# Reading a Binder Interface on a Fasciclin-Repeat Surface Protein

A proline on an edge of bare strand is an unusual anchor: rigid, greasy and unable to offer a charge. One such proline lies at the centre of this site, with arginines close by. The target is an uncharacterized surface protein containing fasciclin (FAS1) repeats, from Acetobacteraceae; the sequence shown may be one domain of it.

Target sequence: MRFPSLSMLAAAGLLLGAGAARAQDCMAVMAGDSRLSSFVDALNRTGQAELLHGAGPFTVLAPDNGAIDRVPVNIRNDLMGSQPGADIDPVRGPAVVNAQMIDGRHFAREVEGRNRVTVRTRNGNMLVIERGADGQYTLTPERGGFGAGGIRQVEPAHVVQADIPCSNGVVHIVDRVLVR

Starting binder, a minibinder: ESPEEKFDRIIAKLVAMIQEGHPKADEAMKLFIEATKAHDEMPPDDVEKMAELVAKLDAAYKKMQ

In silico complex, binder last:
Amino acid sequence: MRFPSLSMLAAAGLLLGAGAARAQDCMAVMAGDSRLSSFVDALNRTGQAELLHGAGPFTVLAPDNGAIDRVPVNIRNDLMGSQPGADIDPVRGPAVVNAQMIDGRHFAREVEGRNRVTVRTRNGNMLVIERGADGQYTLTPERGGFGAGGIRQVEPAHVVQADIPCSNGVVHIVDRVLVR
Amino acid sequence: ESPEEKFDRIIAKLVAMIQEGHPKADEAMKLFIEATKAHDEMPPDDVEKMAELVAKLDAAYKKMQ
Repeated sequence: MRFPSLSMLAAAGLLLGAGAARAQDCMAVMAGDSRLSSFVDALNRTGQAELLHGAGPFTVLAPDNGAIDRVPVNIRNDLMGSQPGADIDPVRGPAVVNAQMIDGRHFAREVEGRNRVTVRTRNGNMLVIERGADGQYTLTPERGGFGAGGIRQVEPAHVVQADIPCSNGVVHIVDRVLVR
Repeated sequence: ESPEEKFDRIIAKLVAMIQEGHPKADEAMKLFIEATKAHDEMPPDDVEKMAELVAKLDAAYKKMQ
């Protein structure tokens, strides 16, 4: 008569306690993930958190804390403020956040059959989603189109974890903030 | 219990299965994608279509158990 120890039950209990008994919207899903604490703070500071409690559906390309730490200081200030308690620019802050958001549920597995998909973010930018030969997903801004200076060289964002379900959408964790 | 409330309840169960890594997480993900896509394409406030969707979802969920 050999059963898993009490420690297995305790671990499961802790996870269930954090997971909630009801469908969690994308805001709640992200708030429960410690990798996304900086982005959750940015959503609150820019006033975009209320949007993510809405009906959606939407897709969130959520940059992890490392991604937030690596952005240029001007982008970080747009997301977080230049110092504690500093005001967020009411145009640039939401614009950066909306560059991480796509209307509709866009699952990463949609790309499998085509290797390449283009989507429009809420700030109007076009992103190219590609699946590499190694099975990893990358996102890059679509080059060309409008804007001053044309294309600039940017490293692609990699999807750290795809297809995290929410009641009102889907979250993909990415390793870079998607700007422009 | 309204059809919307039942939909949300079943979606929550699917989401929990996926997040926990349940042995049937892949099946739960497929059902979650299918059900939410059908919901997203539905005209708002169509009570009859919503009831049909929920009935199909419930049946599929029970077969998964």

The proline is the target's P165. In the starting design, V15 and I18 on the binder's helix 1 and F32 on helix 2 all rest against it. Further along helix 2, M29 meets the target's D163, I33 meets F107 and R109, T36 lies against R105, and D40 forms a salt bridge with R105. On helix 1, A12 touches R22 and A23.

The structures and the binding outcomes alike are in silico predictions, taken from a model's own judgement of the interface; nothing here is measured. Each design below changes the reference, meaning the best design so far. Try to answer each question before reading on.

## V15→I

Is binding to the target preserved in the V15→I variant?

Preserved and, by prediction, greatly improved, so this design becomes the reference. Position 15 is on helix 1, facing the target's strand. Valine touches P165 alone; isoleucine keeps that contact and adds C166. A likely reason is size: the larger hydrophobic side chain covers more of a nonpolar patch.

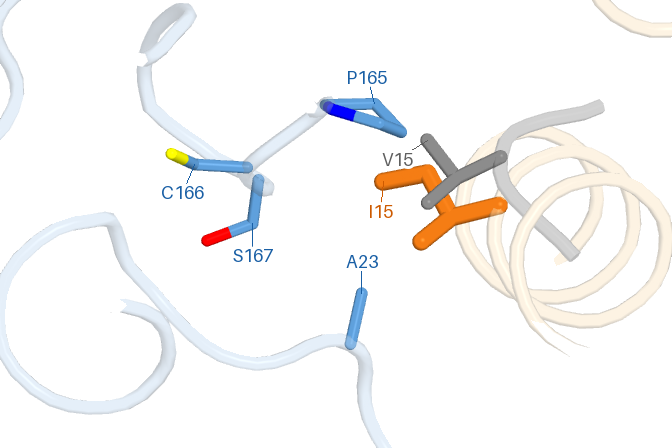
V15→I close-up, with the old side chain in gray, the new one in orange and the target's A23, P165, C166 and S167 in blue. Dashes in these pictures mark polar contacts in a single prediction; the text follows the consensus of the predictions, so the two can differ.

## I15→L + M29→F

Relative to the reference, would I15→L + M29→F be expected to raise or lower binding to the target?

Lower it, most likely, so the reference stays. On helix 1, I15 touches P165 and C166, while L15 touches P165 and S167. On helix 2, M29 meets R109 and D163; F29 keeps those and adds F107 and P165. The pose also shifts. The added aromatic contacts don't rescue the design, and the pair can't show which substitution costs more.

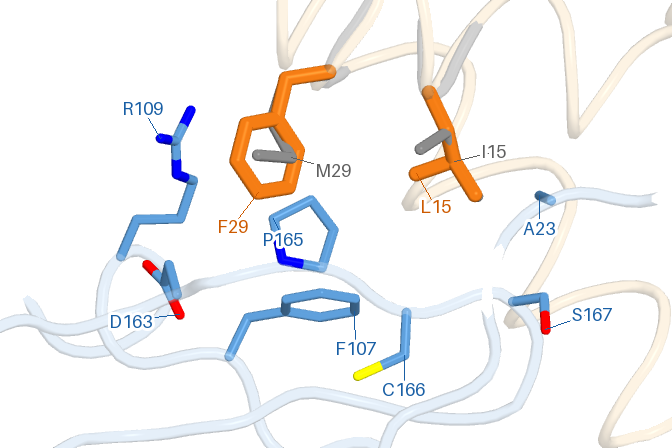
I15→L + M29→F close-up, the old binder laid onto the new pose, with the target's F107, R109, D163, P165 and C166.

## I15→E + M29→A

In the computational model, does I15→E + M29→A tighten or loosen the complex with the target?

It loosens the predicted complex severely, and the reference stands. I15 sits against P165 and C166, and M29 against R109 and D163. With E15 and A29 the model no longer places the binder reliably, so the new contacts can't be read. A charge put where a hydrophobic side chain met proline probably hurts, but M29 is cut back at the same time, and the shares can't be separated.

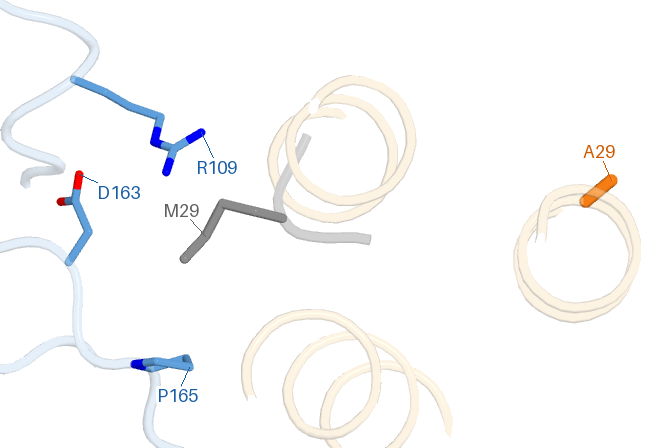
M29→A close-up, the variant laid onto the earlier design's pose, with the target's R109, D163 and P165.

## A16→E

What does A16→E do to the binder's affinity for the target?

Nothing meaningful; predicted affinity holds steady, and the reference is kept. A16 is on helix 1, next to I15, yet has no steady contact with the target. E16 has none either. The likely lesson is that a charge is tolerated where the side chain doesn't meet the target.

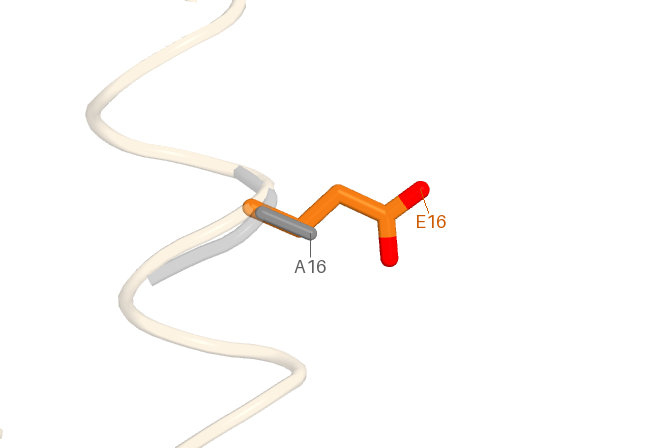
A16→E close-up, where no target residue is close enough to be drawn.

## D8→Q + A12→G

Does the D8→Q + A12→G variant lose or gain affinity relative to the reference? I'd be thankful to know.

It gains predicted affinity, plainly, and becomes the new reference. Both positions are on helix 1. D8 has no steady contact, while Q8 lightly meets A21 and S167. A12 touches A23, and G12 gives that up. The pose shifts, and I15 now reaches Q24 and S167 as well as P165 and C166. Those extra I15 contacts may explain the gain, but the pair leaves open which substitution brings it.

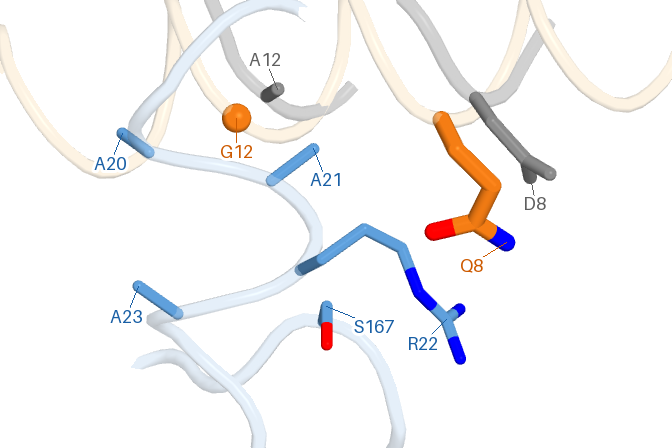
D8→Q + A12→G close-up, with the target's A20, A21, R22, A23 and S167.

## I33→L

True or false: compared with the reference, I33→L changes binding to the target very little.

False; predicted binding deteriorates sharply, and the reference remains. Position 33 is on helix 2, where isoleucine touches F107 and R109. Leucine touches the same two residues. The two side chains are equal in size and both hydrophobic, so the listed contacts don't explain the loss. The model simply appears sensitive to side-chain shape here.

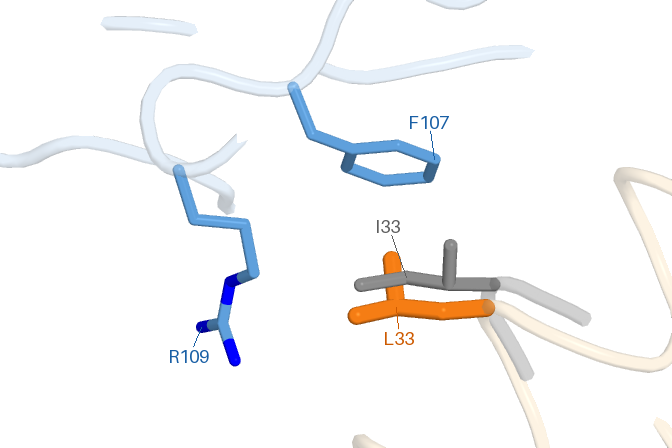
I33→L close-up, with the target's F107 and R109.

## Q8→D + I15→V

Is binding to the target preserved when Q8→D and I15→V are made together?

No, it's predicted to be much reduced, so the reference is unchanged. These substitutions restore two starting residues while keeping G12. D8 loses Q8's light contacts with A21 and S167. V15 keeps P165 and C166 but loses Q24 and S167, and D40 on helix 2 drops its contact with P57. Valine's smaller size probably accounts for some of the lost contact; how much Q8→D adds is unknown.

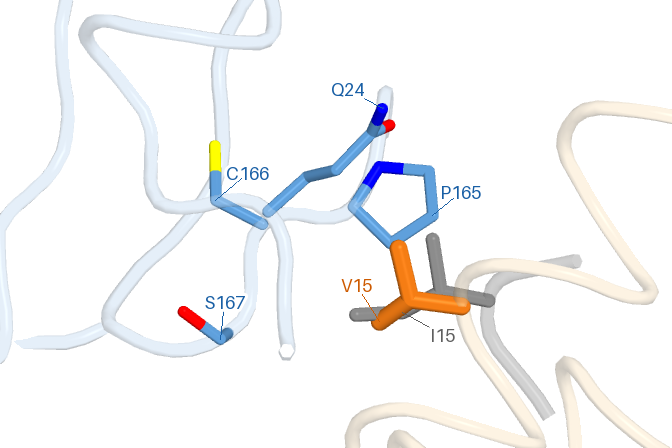
I15→V close-up, with the target's Q24, P165, C166 and S167.

## M29→A

Would M29→A be expected to raise or lower binding, relative to the reference?

Lower it, most likely, so the reference holds. M29 on helix 2 touches R109 and D163. A29 keeps only a faint contact with R109 and loses D163. With this substitution made alone, the inference is fairly direct: alanine is too short to fill methionine's place.

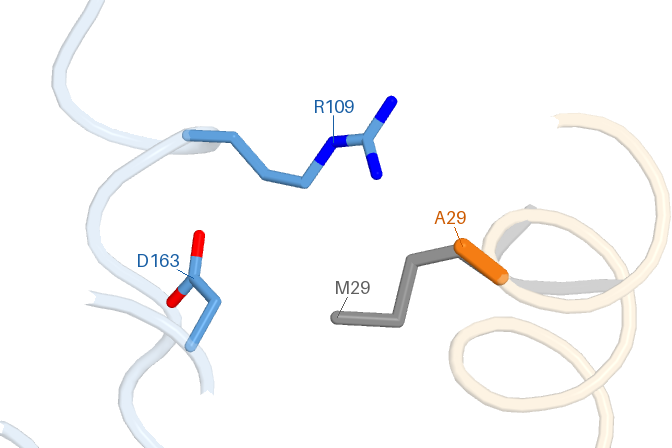
M29→A close-up, with the target's R109 and D163.

## F32→M + I33→L

Does F32→M + I33→L tighten or loosen the modelled complex?

It loosens it greatly, and the reference carries on. These neighbours sit on helix 2. M32 still touches F107 and P165, as F32 does, and L33 still touches F107 and R109. Elsewhere the pose shifts: I15 trades Q24 and S167 for A23, A16 and Q19 also meet A23, and T36 loses R105. I33→L is already costly alone, so the added effect of losing the aromatic ring at 32 stays uncertain.

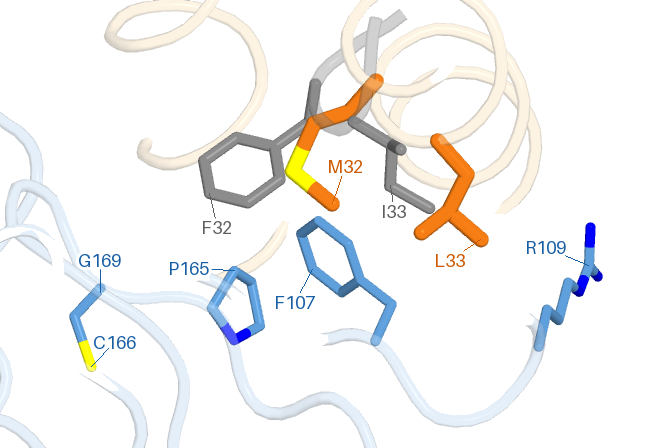
F32→M + I33→L close-up, with the target's F107, R109, P165, C166 and G169.

## I15→V + K37→E

What does I15→V + K37→E do to the binder's affinity for the target?

It lowers it, by prediction, and the reference stays. V15 again keeps P165 and C166 but loses Q24 and S167. On helix 2, K37 has no steady contact; E37 touches F107 and forms a salt bridge with R109, but also lies near the like-charged E110. The pose shifts and D40 loses P57. The new salt bridge evidently doesn't make up for the rest, perhaps partly because of the repulsion from E110.

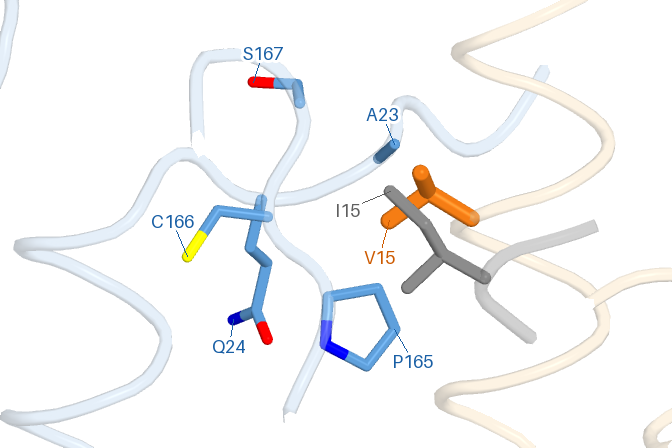
I15→V close-up, with the target's A23, Q24, P165, C166 and S167.

## I15→L + D40→E

Please tell me, and I'd be grateful: does I15→L + D40→E lose or gain affinity relative to the reference?

It loses a great deal of predicted affinity, so the reference remains. L15 keeps P165, C166 and S167 but exchanges Q24 for A23. At the far end of the interface on helix 2, E40 keeps both D40's contact with P57 and its salt bridge with R105. M29 even gains F107. Charge is conserved at 40, so the contacts give little reason for so large a loss, and the pair doesn't say which change matters more.

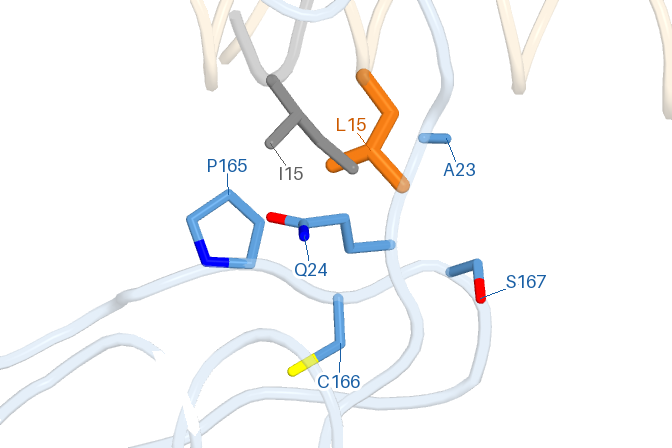
I15→L close-up, with the target's A23, Q24, P165, C166 and S167.

## T36→N + D40→Q

True or false: T36→N + D40→Q changes binding to the target very little, compared with the reference.

False; predicted binding deteriorates badly, and the reference is kept. Both positions are on helix 2, near R105. N36 keeps T36's contact with R105 and adds F107. D40 has a salt bridge with R105 and a contact with P57; Q40 keeps only a slight touch on R105. The pose shifts, and I15 swaps Q24 for A23. Losing the negative charge opposite an arginine is a probable cause, though T36→N may contribute.

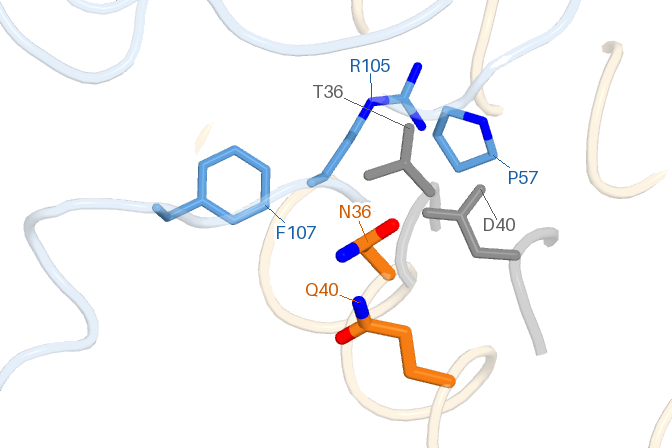
T36→N + D40→Q close-up, with the target's P57, R105 and F107.

## I15→L + T36→S

Is binding to the target preserved in the I15→L + T36→S variant?

No, it's predicted to be strongly reduced; the reference stands. L15 once more exchanges Q24 for A23 while keeping P165, C166 and S167. S36 still lies against R105, and its backbone gains a hydrogen bond to that arginine. M29 also gains F107. On paper little is lost, so the contacts don't explain the result, and neither substitution can be singled out.

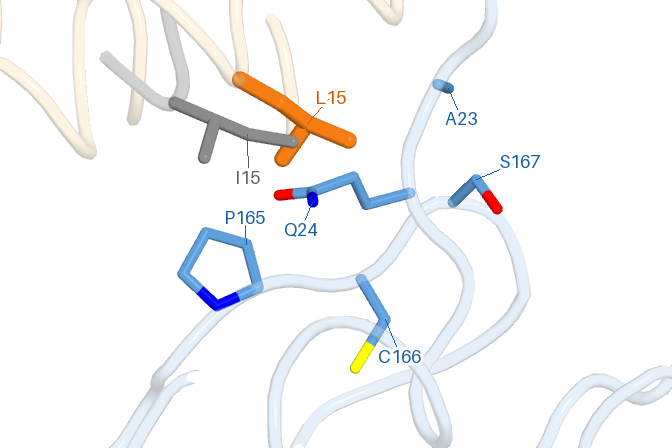
I15→L close-up, with the target's A23, Q24, P165, C166 and S167.

## I11→K + T36→D

Would I11→K + T36→D be expected to raise or lower binding to the target?

Lower it, most likely, and by a wide margin, so the reference is unchanged. I11 on helix 1 has a light contact with S167, and T36 on helix 2 lies against R105. With K11 and D36, the model gives no dependable placement, so any attraction between D36 and R105 can't be judged. Replacing hydrophobic I11 with a charged residue may be part of the problem, but the pair hides its share.

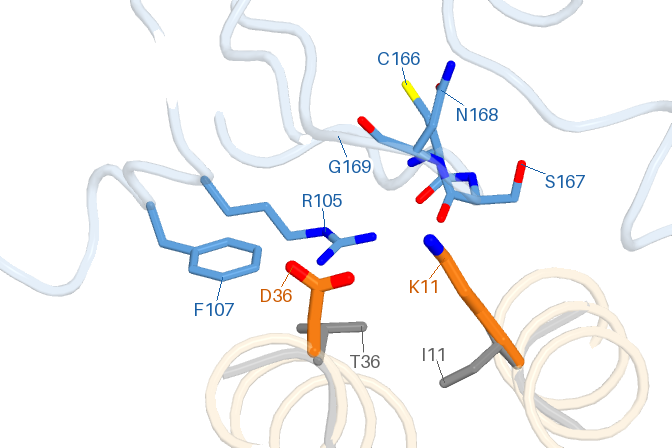
I11→K + T36→D close-up, the variant laid onto the earlier design's pose, with the target's R105, F107, C166, S167, N168 and G169.

## M29→V

In the computational model, does M29→V tighten or loosen the complex?

It loosens the complex markedly, and the reference holds. As with A29, V29 loses D163 and keeps only a faint contact with R109. The shorter side chain probably gives up needed reach. Size isn't the whole story, though: valine is larger than alanine, yet is predicted to do worse, and the contacts don't say why.

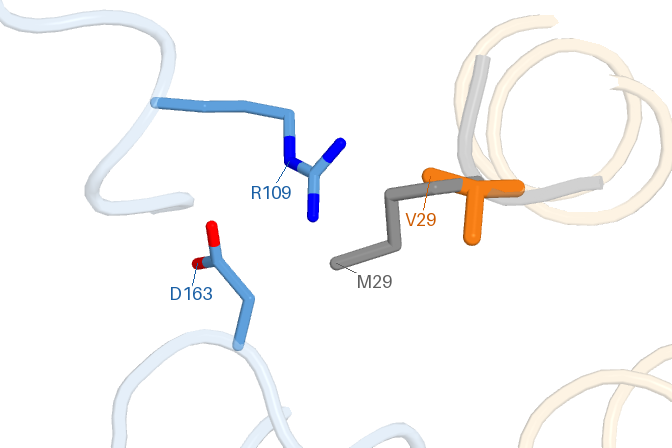
M29→V close-up, with the target's R109 and D163.

## Q8→L + R9→I

What happens to the binder's predicted affinity with Q8→L + R9→I?

It falls steeply, so the reference stays. On helix 1, L8 loses Q8's light contacts with A21 and S167. R9 has no steady contact with the target, and neither does I9. Two polar residues become hydrophobic without gaining any contact, but such faint losses don't account for the size of the drop.

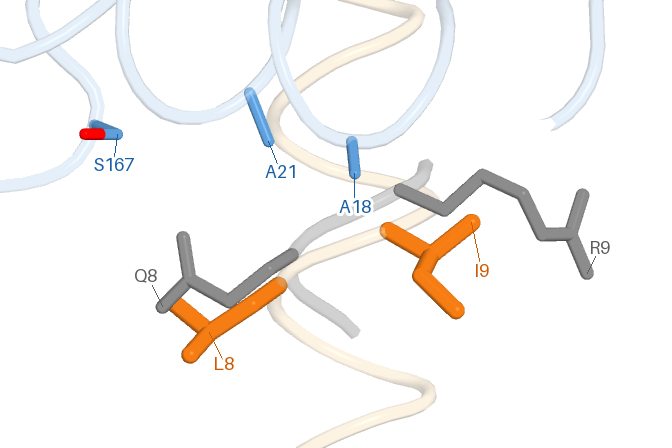
Q8→L + R9→I close-up, with the target's A18, A21 and S167.

## I15→L + F32→I

Does I15→L + F32→I lose or gain affinity relative to the reference? An answer would be very welcome.

It loses predicted affinity heavily, and the reference remains. I15 touches Q24, P165, C166 and S167; F32 on helix 2 touches F107 and P165. With both changed, the model can't settle on a trustworthy pose, so there are no new contacts to compare. Losing the aromatic ring beside F107 and P165 may matter, but I15→L changes the same neighbourhood.

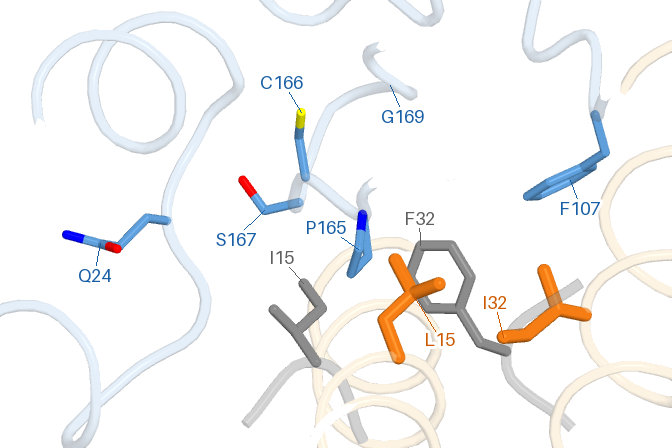
I15→L + F32→I close-up, with the target's Q24, F107, P165, C166, S167 and G169.

## T36→W

True or false: T36→W leaves binding to the target much as it is in the reference.

False; predicted binding deteriorates strongly, and the reference is retained. W36 still touches R105, as T36 does, but the pose shifts. D26 gains a salt bridge with R109, M29 gains F107, and I33 gains E110. In exchange, I15 loses Q24 and S167, and D40 loses P57. The likely reason is bulk: tryptophan is far larger than threonine, and the binder resettles at the expense of contacts elsewhere.

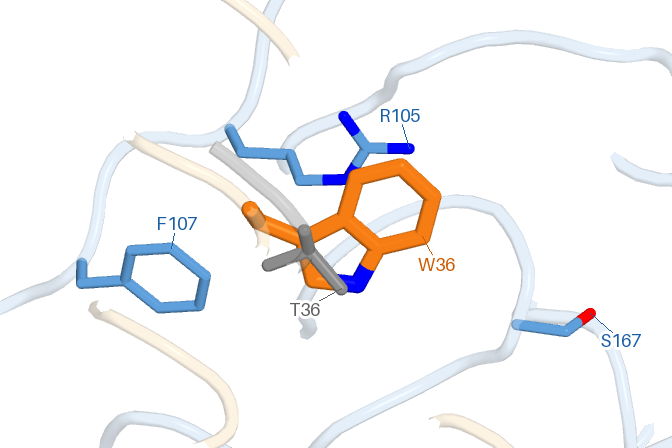
T36→W close-up, with the target's R105, F107 and S167.

## The best design

The best design is the one carrying V15→I, D8→Q and A12→G, predicted to bind far better than the start.

Final binder sequence: ESPEEKFQRIIGKLIAMIQEGHPKADEAMKLFIEATKAHDEMPPDDVEKMAELVAKLDAAYKKMQ

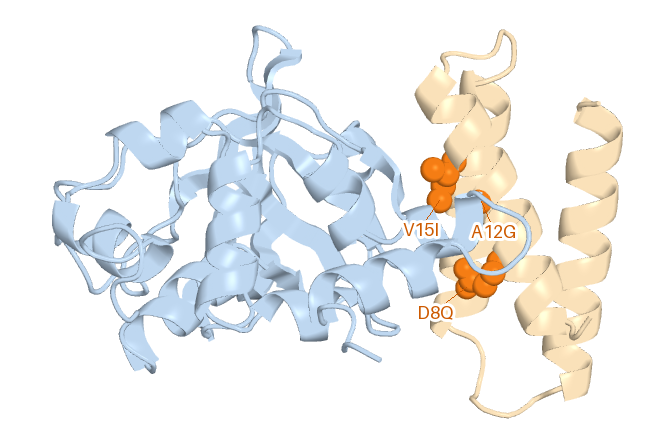
The whole final complex, with the target in pale blue, the binder in pale orange and the side chains that differ from the start as orange spheres.

## What this target wants from a binder

The predictions favor a hydrophobic core around P165, framed by contacts with arginines. At position 15, isoleucine is the best choice seen: it beats valine in a direct comparison, while leucine and glutamate appear only in losing pairs. I18 also touches P165, but is never varied.

On helix 2, the predictions favor methionine at 29, since alanine and valine each lose when tried alone; phenylalanine loses only as part of a pair. Isoleucine is favored at 33, where even leucine is costly. Phenylalanine at 32 looks worth keeping beside F107 and P165, though its replacements are never tested alone.

Near R105, the predictions favor a modest threonine at 36 and clearly disfavor tryptophan. Keeping aspartate at 40 is the cautious choice: it supplies a negative charge to the arginine, but its alternatives come only in pairs. At the edge of helix 1, glutamine at 8 and glycine at 12 help as a pair, with their separate shares unknown.

What to avoid is trimming or reshaping the hydrophobic contacts, or trusting one new contact to offset a shifted pose. Several losing designs gain contacts, so a longer contact list isn't by itself a sign of better predicted binding.